The binder covers a surface of an insect (Neoptera) KATNIP domain-containing protein that is built from a helix, the edge of a strand and the loops at either end of that strand. It mixes hydrophobic side chains and exposed backbone with an arginine on one side and an aspartate on the other.

Target sequence: MLDLEIVPERSLGCDAWEFVLGMHFSQSVAIIQSQVGTIRGVQVLYSDQNPLSVDLVINMPQDGIRLIFDPVAQRLKVIEIYNMKLVKLRYR

The binder is an antibody Fv, with starting sequence: VH: EVQLVESGGGLVQPGGSLRLSCAASGFSFGPSMIHWVRQAPGKGLEWVASIWILVDERYYADSVKGRFTISADTSKNTAYLQMNSLRAEDTAVYYCARDRDGEVNLFDWYFHYWGQGTLVTVSS VL: DIQMTQSPSSLSASVGDRVTITCRASQSIGGGFAWYQQKPGKAPKLLIYSASTLASGVPSRFSGSRSGTDFTLTISSLQPEDFATYYCQQSYDLSPTFGQGTKVEIK

In silico complex, binder last:
Amino acid sequence: MLDLEIVPERSLGCDAWEFVLGMHFSQSVAIIQSQVGTIRGVQVLYSDQNPLSVDLVINMPQDGIRLIFDPVAQRLKVIEIYNMKLVKLRYR
Amino acid sequence: EVQLVESGGGLVQPGGSLRLSCAASGFSFGPSMIHWVRQAPGKGLEWVASIWILVDERYYADSVKGRFTISADTSKNTAYLQMNSLRAEDTAVYYCARDRDGEVNLFDWYFHYWGQGTLVTVSS
Amino acid sequence: DIQMTQSPSSLSASVGDRVTITCRASQSIGGGFAWYQQKPGKAPKLLIYSASTLASGVPSRFSGSRSGTDFTLTISSLQPEDFATYYCQQSYDLSPTFGQGTKVEIK
Repeated sequence: MLDLEIVPERSLGCDAWEFVLGMHFSQSVAIIQSQVGTIRGVQVLYSDQNPLSVDLVINMPQDGIRLIFDPVAQRLKVIEIYNMKLVKLRYR
Repeated sequence: EVQLVESGGGLVQPGGSLRLSCAASGFSFGPSMIHWVRQAPGKGLEWVASIWILVDERYYADSVKGRFTISADTSKNTAYLQMNSLRAEDTAVYYCARDRDGEVNLFDWYFHYWGQGTLVTVSS
Repeated sequence: DIQMTQSPSSLSASVGDRVTITCRASQSIGGGFAWYQQKPGKAPKLLIYSASTLASGVPSRFSGSRSGTDFTLTISSLQPEDFATYYCQQSYDLSPTFGQGTKVEIK
């Protein structure tokens, strides 16, 4: 189970890494790939029909976390924690 | 509908080169991941290479590393497999494949869509 | 390298038979596992992914299960269109490997 710190309106992460609002999609992917032993089952969701008008999403269903990116700029705009039972959270 | 059409197969001598193409339609090519899987005549399946086009990340089986290069051209909706220093054991039907619609799995790859295959024969 | 060992390598069966094919991984792979069907001259077709999830359009007579590193494909009542070769695949470590195949033939 991941043990993460929430910095409201800014980031979600730990001592080793963090997802920061405004971060490029490729940076977020690199973080996740570096955590292959810890983070599993990761999906990237996109629209086959409307790829530039539907948000680009990294879904981490084993952790209850969703990273939502603008599809044109490919910048992180929402960090969504949708199942708080799957992740240990600390606020700051 | 999703379509993947391989081309470029043929007869080539050992040590030669060949470029395979995988023409894609019916899905958003730019965000996707494309895979090459081969099958020697009368044999089983072997994964060869993959490209995640969105971030230009490329993955190769050890058996082809250094000899094969996977690439993609988003203006043509086409993935390529450049095969150099070909050997007799590279003789196979080469398939391109894709995971399911609207999705790339970072770790768990499953081949939901397959092309028809193109035959590569490496022989003197 | 994760090796996937299928058994049997071939079997003969009649329409209506219950057929079971087994695949063993050389190490723990969790549920990162799939089954494929292939008919002569055709591309493989995905049947089961994530060990037990039925792919779109696959008949419910096909099912997959896992016990540790052993994975099983079951066809509850074999149909004429099910005579084919079946392959297992691990999808654990970004280097997918396949079993050697199991040929299901008409008795």

Numbering runs sequentially along each chain rather than by an antibody scheme. Binder residues are labeled heavy or light, and unlabeled residues belong to the target. All structures and effects on binding are computed, and none has been tested by experiment.

At the outset, heavy CDR-H3 runs along the target's strand, pairing its backbone with Val42, Val44 and Tyr46. CDR-H2 faces the helix bearing Phe25, Val29 and Gln33, CDR-H1 lies by Tyr46 and Asp48, and light CDR-L3 reaches Arg40. Each design is made from the best one so far, called the baseline, and compared with it.

## Design 1: heavy D108N + light Y92L

Carrying heavy D108N + light Y92L, the binder is predicted to bind the target about as before. Heavy Asp108 forms a salt bridge with Arg40, whereas the neutral asparagine only grazes Gly41. Light Tyr92 rests against Arg40 and hydrogen-bonds to it through its backbone, while leucine hardly reaches it. These contacts apparently contribute little overall, and the baseline stands.

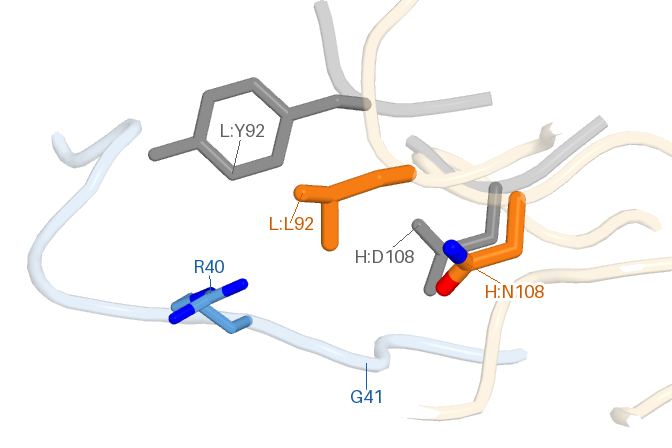
Heavy D108N + light Y92L beside Arg40 and Gly41, with old side chains in gray, new ones in orange and target residues in blue. The close-ups each come from a single predicted structure, whose polar contacts are dashed; the discussion ignores those that don't recur across predictions.

## Design 2: heavy E103M

Heavy E103M is expected to make the binder more potent than the baseline. Both glutamate and methionine lie across Gln43 and Leu45 on the target's strand. With the partners unchanged, the likely gain is chemical: an uncharged, hydrophobic side chain suits Leu45 better than a carboxylate, which is costly to shield from water. This design becomes the baseline.

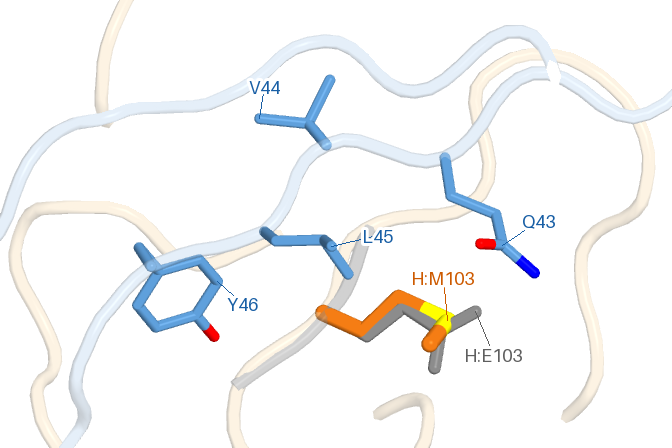
Heavy E103M with target residues Gln43 to Tyr46.

## Design 3: light Y92L

Swap in light Y92L alone and the modeled binder ends up binding much like the baseline. Again the leucine gives up the tyrosine's close fit and backbone hydrogen bond with Arg40. The isolated change suggests that this position does not need an aromatic ring. With nothing gained, the tyrosine stays.

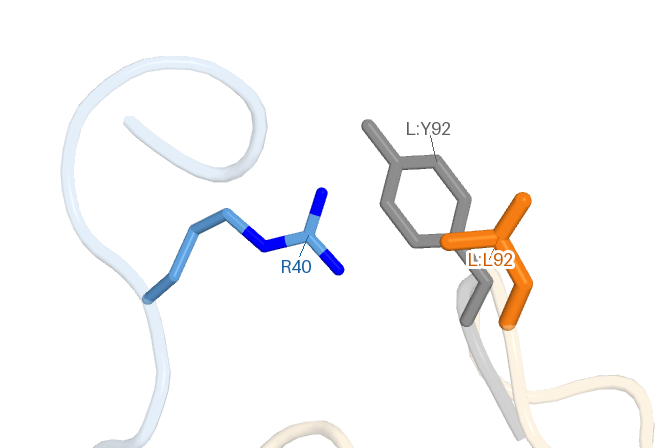
Light Y92L next to Arg40.

## Design 4: heavy P31V + L54R

With heavy P31V + L54R, computed binding comes out weaker than for the baseline. Valine keeps the proline's contact with Tyr46, and arginine keeps the leucine's contacts with Phe25 and Leu56. Elsewhere, heavy Glu57 loses its hydrogen bond to Gln33 and heavy Ser28 leaves Pro51. Placing a charge against hydrophobic residues is a plausible cost, but the two changes cannot be separated. Neither is kept.

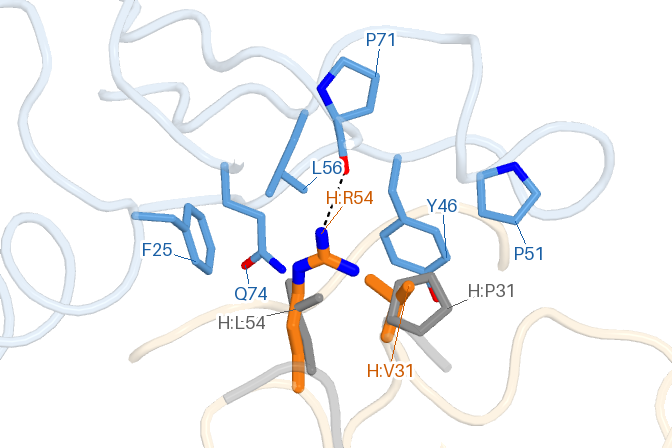
Heavy P31V + L54R with Phe25, Tyr46, Pro51, Leu56, Pro71 and Gln74.

## Design 5: heavy G102V

According to the prediction, the heavy G102V variant binds far worse than the baseline. The backbone of heavy Gly102 hydrogen-bonds to the backbone of Tyr46 and to Asp48. Valine loses both bonds and only brushes Tyr46, and the bonds from heavy Ser28 to Asp48 and heavy Glu57 to Gln33 also disappear. Valine branches right beside the backbone, which probably prevents the loop from taking the shape needed here. Glycine remains.

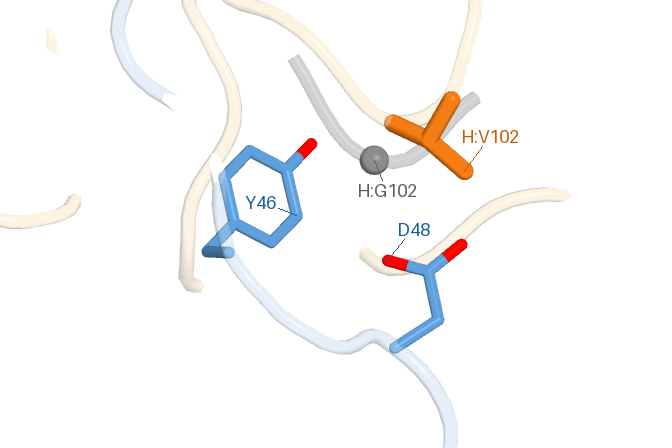
Heavy G102V near Tyr46 and Asp48.

## Design 6: heavy N105F

Following heavy N105F, the target is predicted to be bound less well than by the baseline. The asparagine only skims Val42 and Gln43, whereas phenylalanine settles against Gln43, and heavy Ser32 gains a hydrogen bond to Tyr46. These added contacts do not explain the decline. A large ring may simply sit poorly in this part of CDR-H3, and the change is dropped.

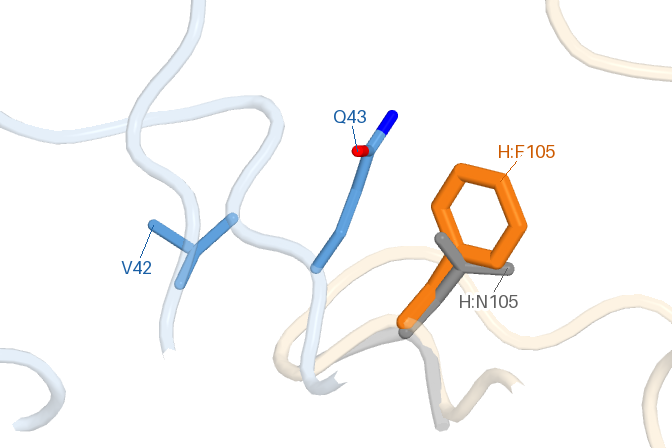
Heavy N105F beside Val42 and Gln43.

## Design 7: heavy L106F

Given heavy L106F, the binder is expected to engage the target about as readily as before. Heavy Leu106 lies between helix and strand, touching Ile32, Gln33 and Val42 and pairing its backbone with Val42. Phenylalanine retains all this and extends to Val29, Gln43, Val44 and Ile58. However, heavy Met103 loses Gln43 and heavy Phe107 loses Val42, so the ring may gain at its neighbors' expense. Leucine stays.

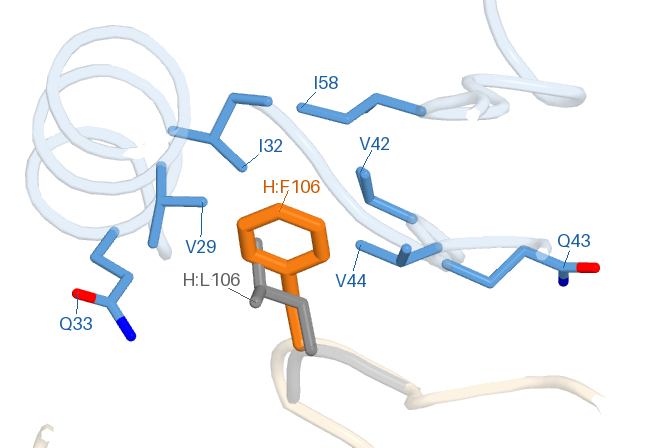
Heavy L106F among Val29, Ile32, Gln33, Val42 to Val44 and Ile58.

## Design 8: heavy P31L

Heavy P31L should, by the prediction, make the binder more potent than the baseline. Like proline, leucine rests on Tyr46. Nearby, heavy Ser32 gains a hydrogen bond to Tyr46, and heavy Ser28 trades its packing against Asp48 and Pro51 for a hydrogen bond to the Asp48 backbone. A longer hydrophobic side chain, free of proline's ring constraint, may let CDR-H1 settle more favorably. The change is carried forward.

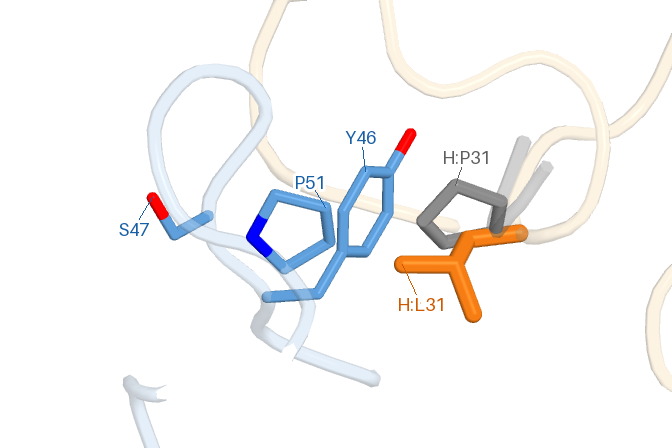
Heavy P31L with Tyr46, Ser47 and Pro51.

## Design 9: heavy L106W

Put in heavy L106W and the binder ends up far weaker than the baseline in the model. Tryptophan keeps the leucine's contacts with Ile32 and Val42, including the backbone bond, and adds Val29, Gln33 and Val44. Meanwhile heavy Asp108 loses its salt bridge to Arg40, although Design 1 suggests that this alone matters little. Since phenylalanine is tolerated, the double ring is probably too bulky for the groove. The baseline is unchanged.

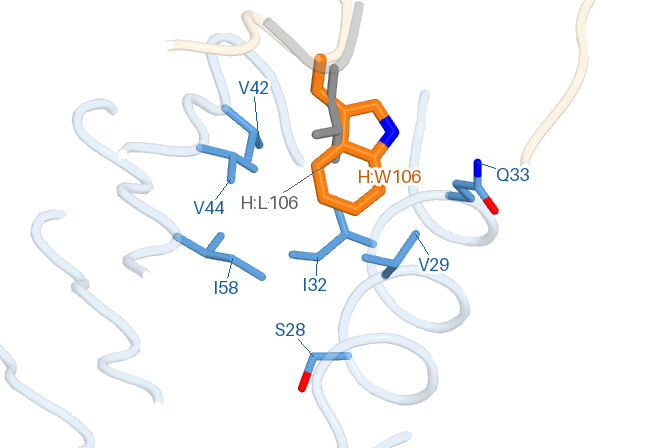
Heavy L106W among target residues including Val29, Ile32, Gln33, Val42 and Val44.

## Design 10: heavy L106T

With heavy L106T, predicted binding comes out much weaker than for the baseline. Threonine preserves the backbone pairing with Val42 and adds a side-chain hydrogen bond to that backbone, but it no longer reaches Ile32. Heavy Phe107 also loses Arg40, and heavy Glu57 its bond to Gln33. An extra polar bond seems a poor exchange for filling a hydrophobic groove, so leucine is retained.

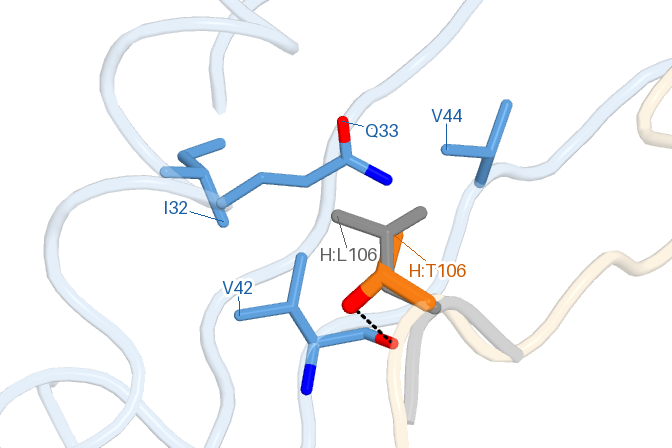
Heavy L106T with Ile32, Gln33, Val42 and Val44.

## Design 11: heavy F107I

The heavy F107I variant is computed to bind far worse than the baseline. Heavy Phe107 spans Ile32, Gln33, Val36, Arg40 and Val42, where the helix gives way to a loop. Isoleucine holds only Val36, and the hydrogen bonds of heavy Ser32 and heavy Glu57 are lost too. Hydrophobicity alone appears insufficient: the site probably needs the reach and flat face of the ring. Phenylalanine stays.

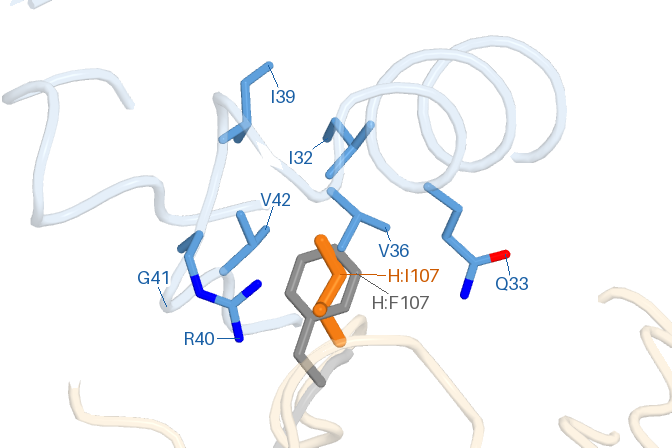
Heavy F107I with Ile32, Gln33, Val36 and Ile39 to Val42.

## Design 12: heavy L54F

After heavy L54F, the target is expected to be bound about as well as by the baseline. Leucine at this CDR-H2 position touches Phe25, and phenylalanine adds Leu56 and Gln74. The patch seems to accept either hydrophobic side chain without rewarding the larger one, and the change is not adopted.

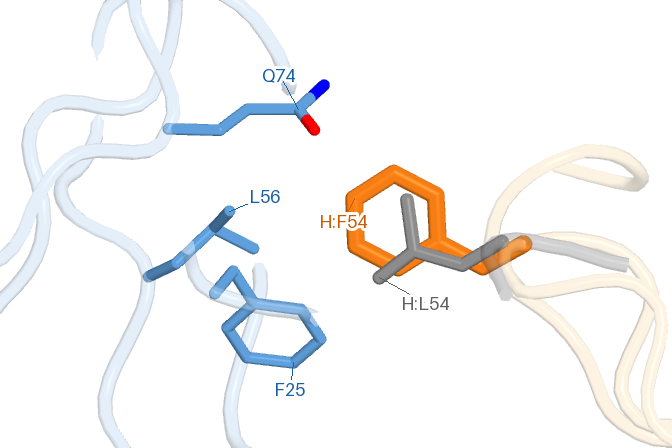
Heavy L54F beside Phe25, Leu56 and Gln74.

## Design 13: heavy N105S

Bearing heavy N105S, the binder is predicted to bind much as before. Serine, like asparagine, makes only glancing contact with Val42 and Gln43, while heavy Met103 slips off Leu45. Read alongside Design 6, this suggests that small polar residues suit the position better than a large ring does. Asparagine remains.

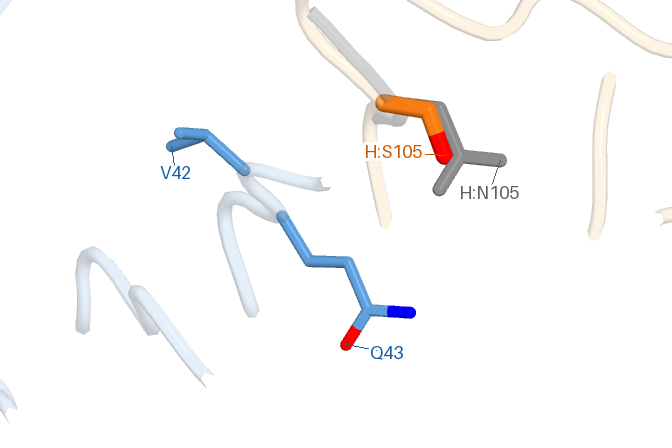
Heavy N105S near Val42 and Gln43.

## Design 14: heavy S28A + light L94Y

Heavy S28A + light L94Y is predicted to render the binder more potent than the baseline. Alanine gives up the serine's hydrogen bonds to the backbone of Ser47 and Asp48. It keeps the contact with Tyr46 and its own backbone bond to Asp48, and now nestles against Asp48 and Pro51.

Light Leu94 has no lasting contact with the target, and tyrosine only grazes Gln33, but neighboring light Asp93 gains a salt bridge to Arg40. Either closer packing in CDR-H1 or an adjustment of CDR-L3 could account for the gain. Both changes enter the baseline.

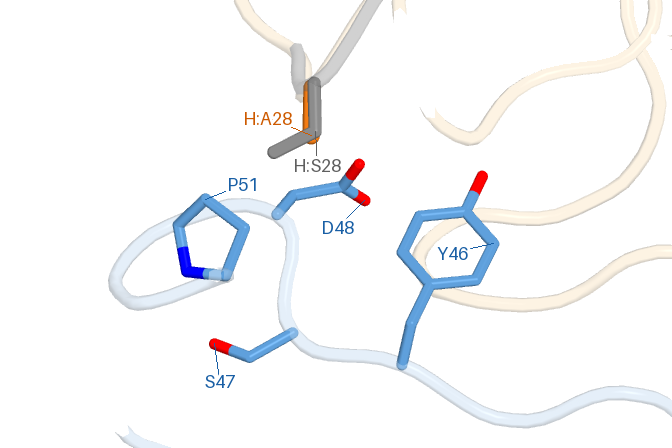
Heavy S28A with Tyr46, Ser47, Asp48 and Pro51.

## Design 15: heavy E57D + L106G

Introduce heavy E57D + L106G and the modeled binder ends up far weaker than the baseline. Aspartate preserves the glutamate's hydrogen bond to Gln33. Glycine loses the leucine's packing against Ile32 and Val42 along with the backbone pairing, and heavy Phe107 and heavy Trp52 lose Ile32 and Phe25, respectively. The emptied groove is the likelier cause, in keeping with Design 10, though neither change is tested alone. Both are discarded.

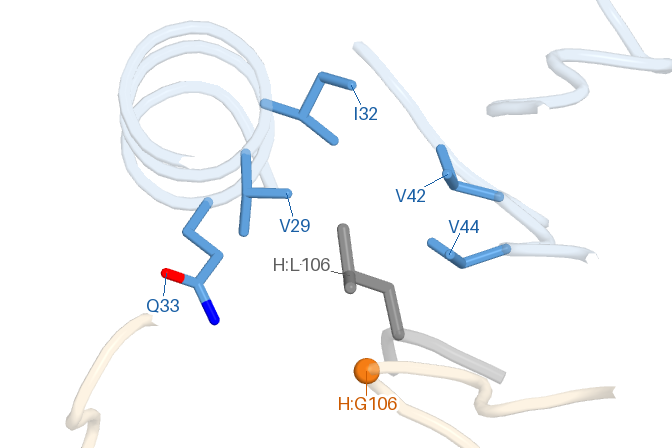
Heavy L106G with Val29, Ile32, Gln33, Val42 and Val44.

## Design 16: heavy D99N + M103I

With heavy D99N + M103I, computed binding comes out stronger than for the baseline. Heavy Asp99 makes no persistent target contact, whereas asparagine hydrogen-bonds to Tyr46 and removes a negative charge from a loop that approaches Asp48. Isoleucine covers Gln43 and Leu45 as methionine does, and its branched shape generally favors an extended backbone. Either change may be responsible, and the pair is carried forward.

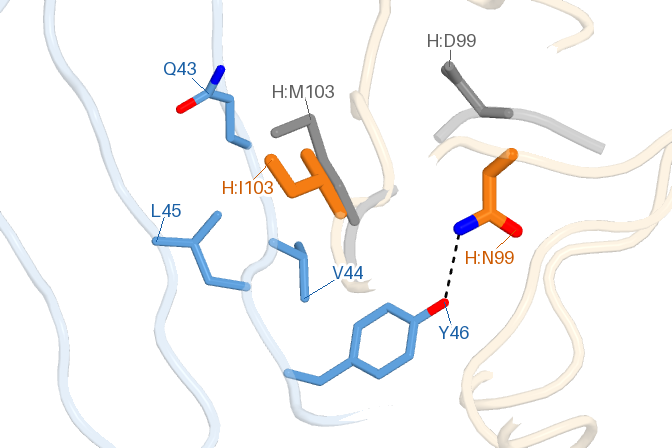
Heavy D99N + M103I with target residues Gln43 to Tyr46.

## Design 17: heavy G102D

According to the prediction, the heavy G102D variant binds about as well as the baseline. Unlike valine, aspartate preserves the glycine's backbone bonds to Tyr46 and Asp48. It adds a hydrogen bond to the Asp48 backbone but also brings a negative charge near that residue's carboxylate, and the two effects may cancel. The position can evidently hold a side chain if the backbone bonds survive. Glycine is kept.

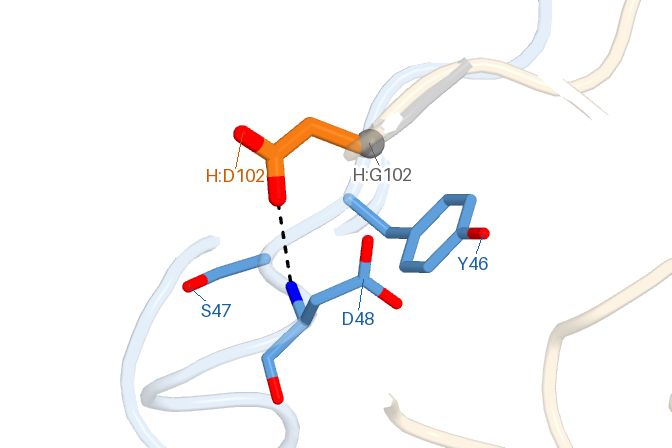
Heavy G102D beside Tyr46, Ser47 and Asp48.

## What the target favors

The best design overall is Design 16, which differs from the start by heavy S28A + P31L + D99N + E103I and light L94Y. It is predicted to bind far better than the starting design, and its interface is modeled with confidence.

Its sequence is: VH: EVQLVESGGGLVQPGGSLRLSCAASGFAFGLSMIHWVRQAPGKGLEWVASIWILVDERYYADSVKGRFTISADTSKNTAYLQMNSLRAEDTAVYYCARNRDGIVNLFDWYFHYWGQGTLVTVSS VL: DIQMTQSPSSLSASVGDRVTITCRASQSIGGGFAWYQQKPGKAPKLLIYSASTLASGVPSRFSGSRSGTDFTLTISSLQPEDFATYYCQQSYDYSPTFGQGTKVEIK

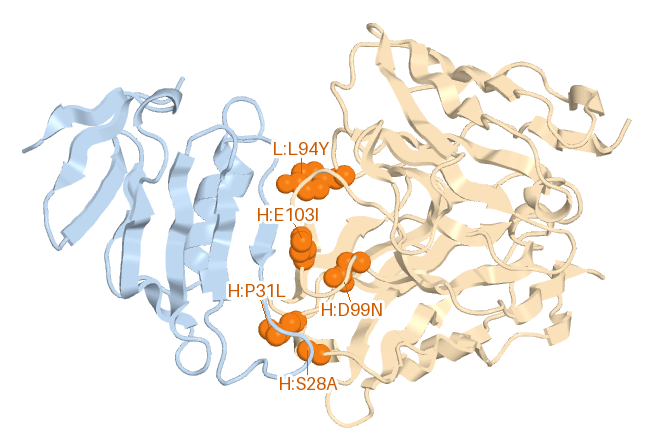
The whole final complex, with the target in pale blue, the binder in pale orange and side chains that differ from the start as orange spheres.

The predictions favor a CDR-H3 whose backbone pairs with Val42, Val44 and Tyr46, through heavy positions 106, 104 and 102. Beside this pairing, heavy 106 needs a hydrophobic side chain the size of leucine or phenylalanine, and heavy Phe107 is best left to span Ile32, Val36 and Val42. Heavy 103 prefers methionine or isoleucine to glutamate over Leu45.

Around Tyr46 and Asp48, the predictions favor leucine at heavy 31. Alanine at heavy 28 and asparagine at heavy 99 also belong to the best design, as does tyrosine at light 94, though each succeeds only as part of a pair. Heavy Arg98 bridges to Asp48, heavy Trp52, Leu54 and Val55 cover Phe25, and heavy Glu57 and Tyr59 hydrogen-bond to Gln33. The contacts of light Tyr92 and heavy Asp108 with Arg40 appear more dispensable.

The changes to avoid are valine at heavy 102, a large ring at heavy 105, an oversized or small polar residue at heavy 106, isoleucine in place of the ring at heavy 107 and, less certainly, a charge at heavy 54. Extra contacts alone are a poor guide, since the predictions favor side chains that fit their site while leaving the backbone pairing intact.